# Shaping a minibinder against NADPH:quinone reductase

Our target is NADPH:quinone reductase from Actinomycetes: MRAITVTRREDGNETRIGHLPDPSPAAGQIRIRMVGAAVNAADLRIIDDPGQGPLGLGLDVAGIVDLAAPDVGDLVVGTPVAALTFPFAAHAVAGTAAEYVIVPAADAAPVPEGIDLLDAATVPLNSLTADQLLAHLGPPRGRSLLVTGAAGGLGGYAVALAALAGWKVTGLARASDAAFLTRAGAAETITSLADAADFDAVLDAALLGAAAMRTVRHHGHYEGVVPGLEPQPERGITVMSGVVAPDGRRLRDLLALTANGTLEARRAGTTSLENAAPAFQSLRDGGQRGRWVLTP

And here is the 88-residue minibinder we start from: MKVRKISYAEKIQTFQGPSPELRELIARALPNVSPNQFLQELFRYDPEELIKVLREKGVSEEDVKEIIAEITGEDKSDVEELMKKLRS

The site on the target is built largely from loops. It offers nonpolar side chains such as F86, F88, P227 and V243, along with charged ones, R45, D49 and E230. Keep in mind that every complex here is a computed model, and every outcome a prediction rather than a measurement.

Each step changes the best design so far. We begin with a binder that has no reliable placement on the target.

## Step 1: E10D + G17W + L39M

With E10D + G17W + L39M, the design ranks lower. These changes shorten an acidic side chain in helix 1, put tryptophan in a loop, and bring flexible methionine into helix 3. Neither version settles convincingly on the target, so no contacts explain the difference. We keep the starting design.

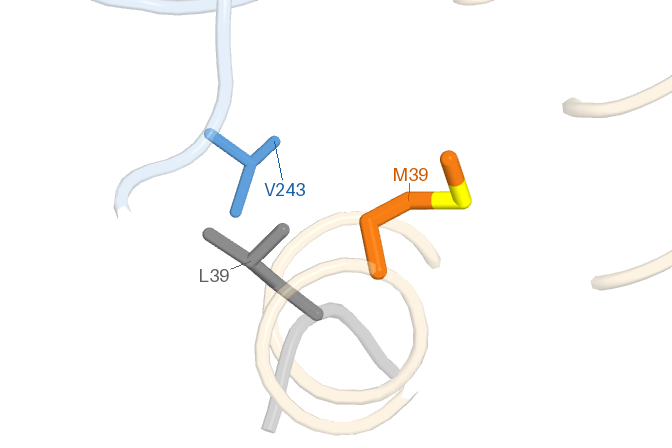
L39M near target V243, with the old binder laid onto the new pose, the old side chain in gray, the new in orange and the target in blue. Dashes in these pictures mark polar contacts in a single prediction; some don't hold up in repeat predictions, and the text doesn't count them.

## Step 2: Q13L + Q16L + G17W

Next comes Q13L + Q16L + G17W, and predicted binding is improved. The binder now has a defined position. On helix 1, L13 packs against target F88 and A89, and L16 against target F86, V243 and A245. In the adjoining loop, W17 meets target F86, A89 and P246.

Trading polar glutamines and a glycine for hydrophobic side chains plausibly suits this nonpolar surface, though we cannot divide the credit. All three changes go forward.

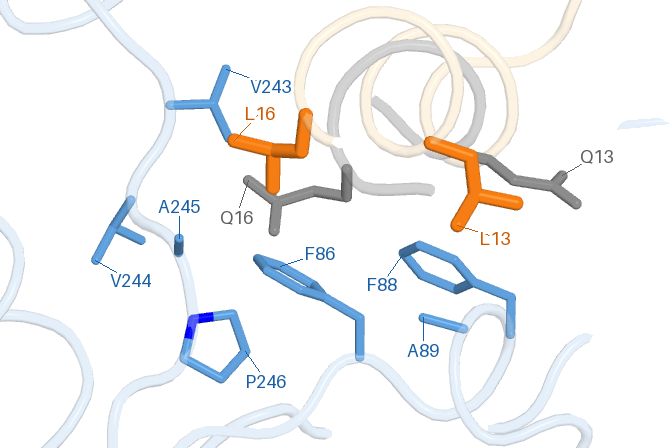
Q16L and Q13L beside target F86, F88, A89, V243, V244, A245 and P246.

## Step 3: P35K

P35K, on its own, is predicted to be helpful, and we keep it. Neither residue at this helix 3 position holds a lasting contact with the target, and binder W17 loses its packing against target A89, so the contacts don't explain the gain. Perhaps removing proline's backbone constraint lets the helix sit more comfortably.

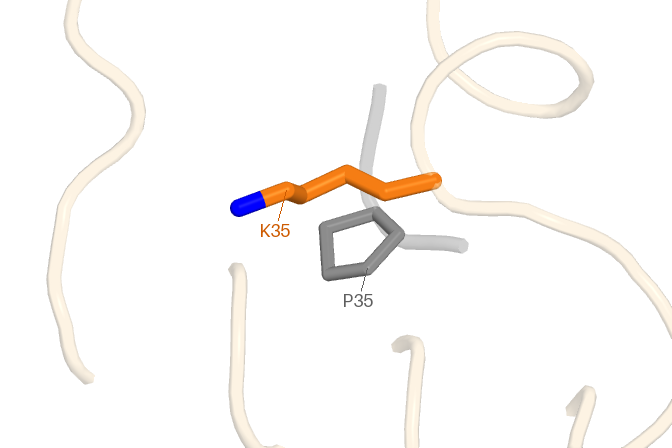
P35K, with no target residue near enough to draw.

## Step 4: Y8K + F15I

Y8K + F15I sharply reduces predicted binding. Both positions lie on helix 1. Before the change, Y8 rests against target R45, I46 and D49 and hydrogen-bonds to D49 through its backbone, while F15 covers target G242 and V243. Afterward, the binder cannot be placed with confidence.

Both aromatic rings are gone, and lysine brings a positive charge toward target R45. Either change could be responsible, and we keep neither.

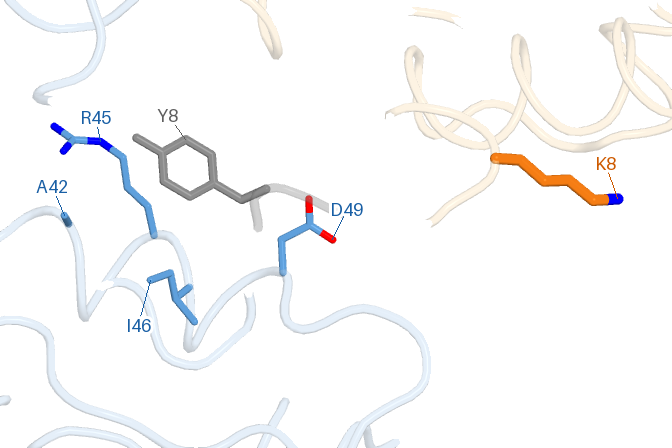
Y8K laid onto the earlier design's pose, with target A42, R45, I46 and D49.

## Step 5: Y8F + Q40P

The pair Y8F + Q40P ranks far lower and is dropped. The variant has no dependable pose. Phenylalanine preserves the ring that lies against target R45, I46 and D49, but lacks the hydroxyl. Proline removes the side chain that hydrogen-bonds to target S241, and may distort helix 3. With both changes present, we can't tell whether the hydroxyl matters.

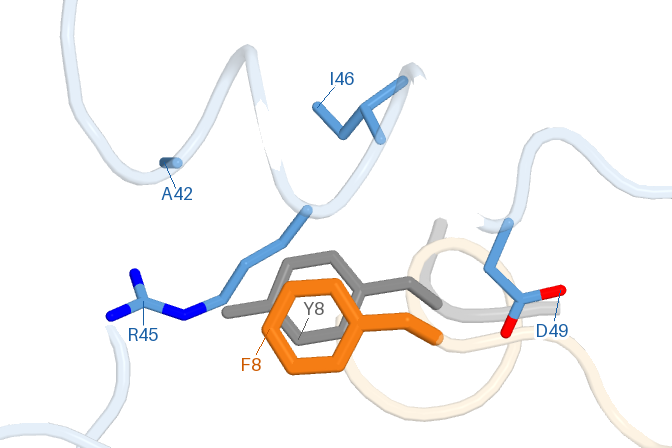
Y8F on the earlier design's pose, beside target A42, R45, I46 and D49.

## Step 6: Y8E + A9S + L16V

Three changes in helix 1, Y8E + A9S + L16V, are expected to hurt badly. No clear binding arrangement survives. Glutamate would put a negative charge near target D49, serine adds polarity where A9 touches target F88, and valine shortens the side chain reaching target F86, V243 and A245. Any of these could contribute, and the best design so far stands.

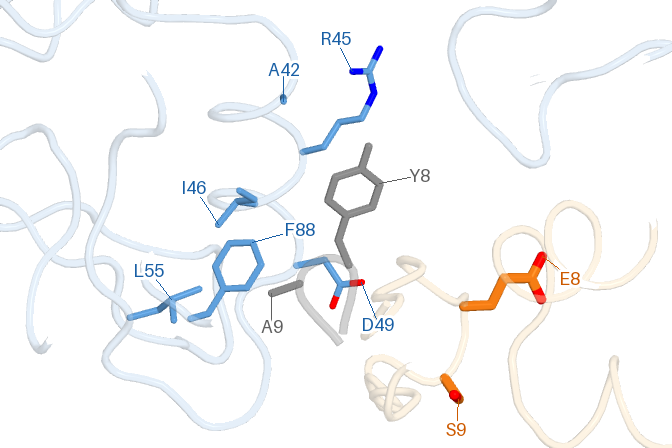
Y8E and A9S overlaid on the earlier design's pose, with target A42, R45, I46, D49, L55 and F88.

## Step 7: I12L + L16F

Now take I12L + L16F, which is predicted to be very harmful. In the best design so far, I12 sits against target F86, F88 and V243, and L16, a helical turn away, also touches F86 and V243. The variant's placement becomes uncertain. Since both replacements are still hydrophobic, the likely issue is shape, through shifted branching, a bulkier ring or both. We discard the pair.

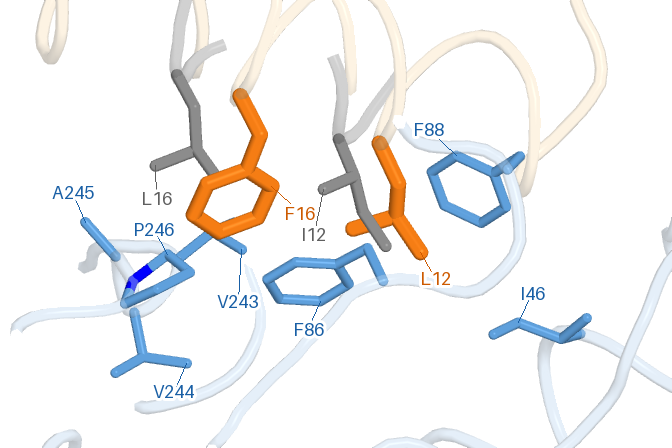
L16F and I12L among target I46, F86, F88, V243, V244, A245 and P246.

## Step 8: L39M + E56K

Predicted binding improves with L39M + E56K, and both are carried forward. Neither position, in helices 3 and 4 respectively, steadily touches the target before or after.

The differences appear elsewhere. Binder N36 gains packing against target M240 and a hydrogen bond to the S241 backbone. Binder Q40 switches its hydrogen bond from target S241 to the V239 backbone, while binder S7 loses contact with target D49. Helix 3 may be seating itself differently. Notice that L39M is also in the lower-ranked step 1, with other partners and another background, so its own effect remains unknown.

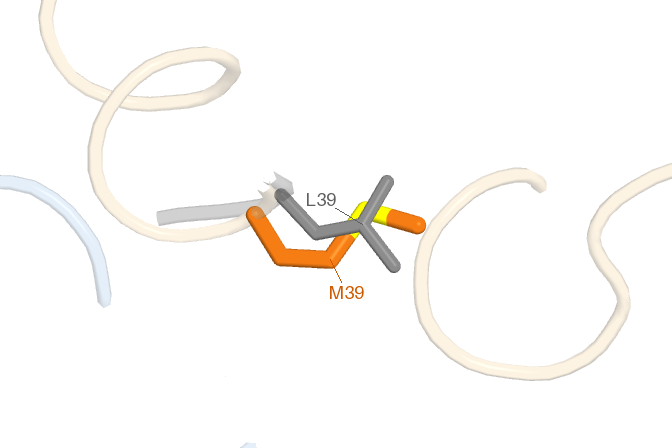
L39M, with no target residue within drawing distance.

## Step 9: L16V

Here L16V comes alone, and predicted binding is greatly reduced. Leucine reaches from helix 1 to target F86, V243, V244 and A245; with valine, there is no trustworthy pose. This time we can assign the loss to one change. Valine is shorter and less favorable in helices, so it may underfill this space or unsettle the helix. L16 stays.

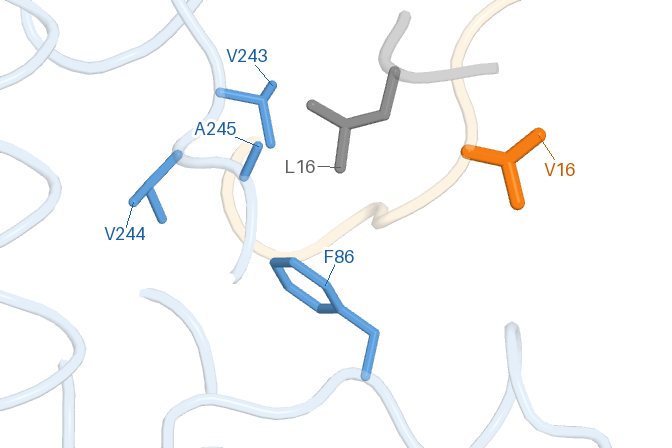
L16V placed on the earlier design's pose, facing target F86, V243, V244 and A245.

## Step 10: N32D + V79I

N32D + V79I ranks higher and becomes the best design so far. It adds a negative charge to a binder loop and a little bulk to helix 6. Neither the old residues nor the new ones maintain contact with the target, so the interface offers no explanation.

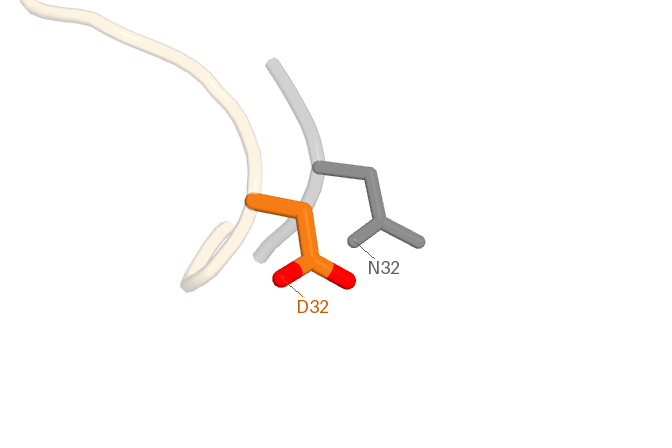
N32D, with no target residue close enough to show.

## Step 11: Q37E + K57M

With Q37E + K57M, predicted binding falls steeply, and we set both aside. Q37 in helix 3 and K57 in helix 4 have no persistent target contacts, yet the variant loses its defined position. Both changes make the binder more negative, which might matter, but the contacts leave the cause open.

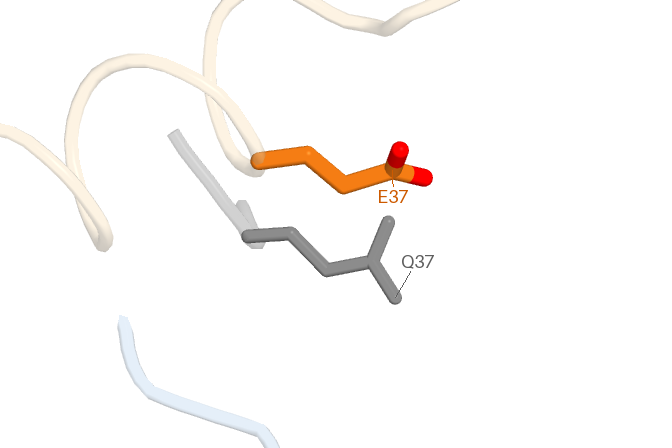
Q37E, with no target residue near enough to include.

## Step 12: T14V + F38W

T14V + F38W is expected to help, so we take both forward. These positions, in helices 1 and 3, make no consistent contact with the target in either design. Binder M39, however, now packs against target V243. The larger neighbor at 38 might nudge it there, or valine might adjust the binder's own packing; this step can't separate the two.

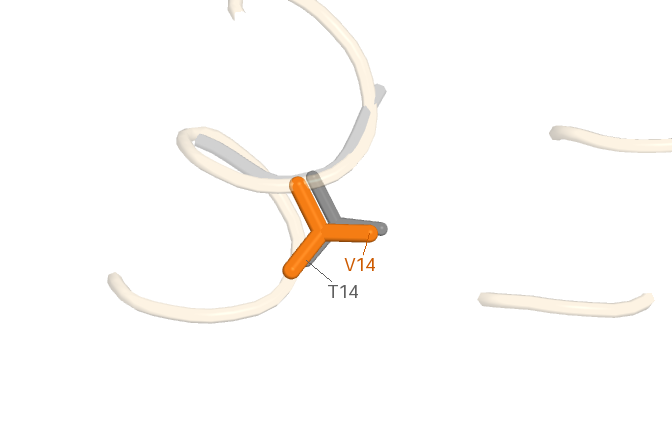
T14V, with no target residue lying close enough to appear.

## Step 13: W17F + R44K

The design carrying W17F + R44K ranks much lower. Beforehand, the loop residue W17 spans target F86, A89 and P246. R44, on helix 3, packs against target G228, hydrogen-bonds to the G228 and E230 backbones, and forms a salt bridge with E230.

The variant finds no convincing fit. Phenylalanine covers less surface than tryptophan, and lysine keeps the charge without arginine's broad hydrogen-bonding group. Either loss might explain the result, and we retain W17 and R44.

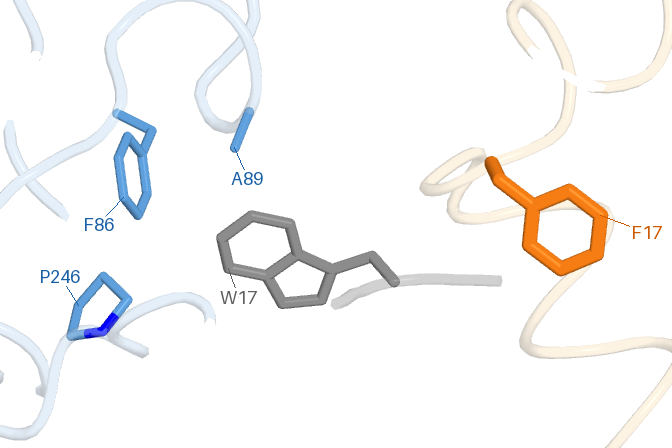
W17F laid onto the earlier design's pose, with target F86, A89 and P246.

## Step 14: S7E + M39W + F43L

S7E + M39W + F43L is predicted to be strongly harmful and is left behind. Going in, the loop residue S7 is again touching target D49. On helix 3, M39 lies against target P227, S241, G242 and V243, and F43 against P227 and V243.

After the changes, the binder's position is unresolved. Glutamate could repel D49, tryptophan could crowd the target's loops, and leucine could leave a gap, but none is tested alone.

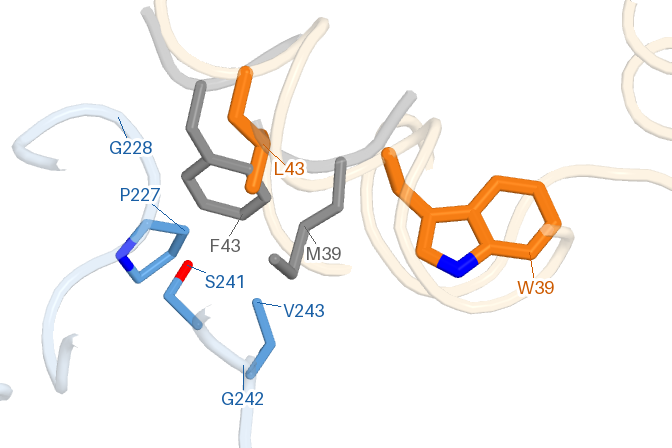
M39W and F43L on the earlier design's pose, near target P227, G228, S241, G242 and V243.

## The changes carried forward

The best design overall is the one from step 12: MKVRKISYAEKILVFLWPSPELRELIARALPDVSKNQWMQELFRYDPEELIKVLRKKGVSEEDVKEIIAEITGEDKSDIEELMKKLRS

It carries Q13L + T14V + Q16L + G17W + N32D + P35K + F38W + L39M + E56K + V79I. It ranks far higher than the start, and its interface is predicted with confidence.

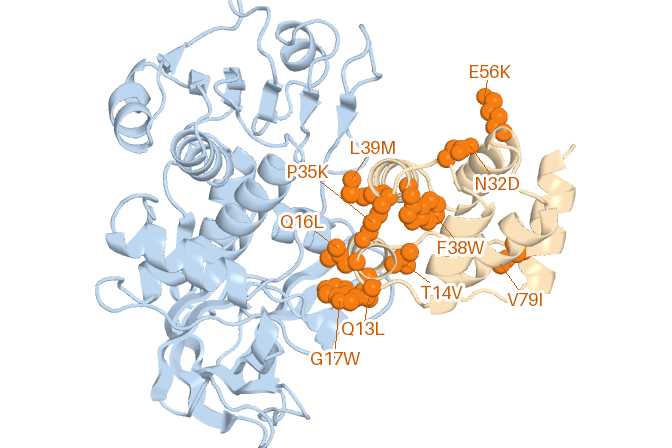
The whole final complex, with the target in pale blue, the binder in pale orange and side chains that differ from the start as orange spheres.

## What this target wants from a binder

The predictions favor a hydrophobic face on helix 1 and its adjoining loop. Small A9, aliphatic I12, L13 and L16, and aromatic F15 and W17 together cover target F86, F88, A89, V243, A245 and P246. The clearest preference on this face is leucine over valine at 16. At its edge, binder S7 and Y8 meet target D49, with Y8 also packing against and hydrogen-bonding to target R45.

On helix 3, the favored design combines packing with polar contacts. Nonpolar M39 and F43 lie against target P227 and V243. The amides N36 and Q40 hydrogen-bond to the target's backbone, as does R44, which also pairs with target E230. Away from the contacts, lysine is favored over proline at binder position 35.

As for what to avoid, the predictions caution against losing aromatic rings at the interface, reshaping closely packed side chains, placing acids near target D49, and replacing binder Q40 with proline or R44 with lysine. Those warnings come from combined changes, so treat each as an inference.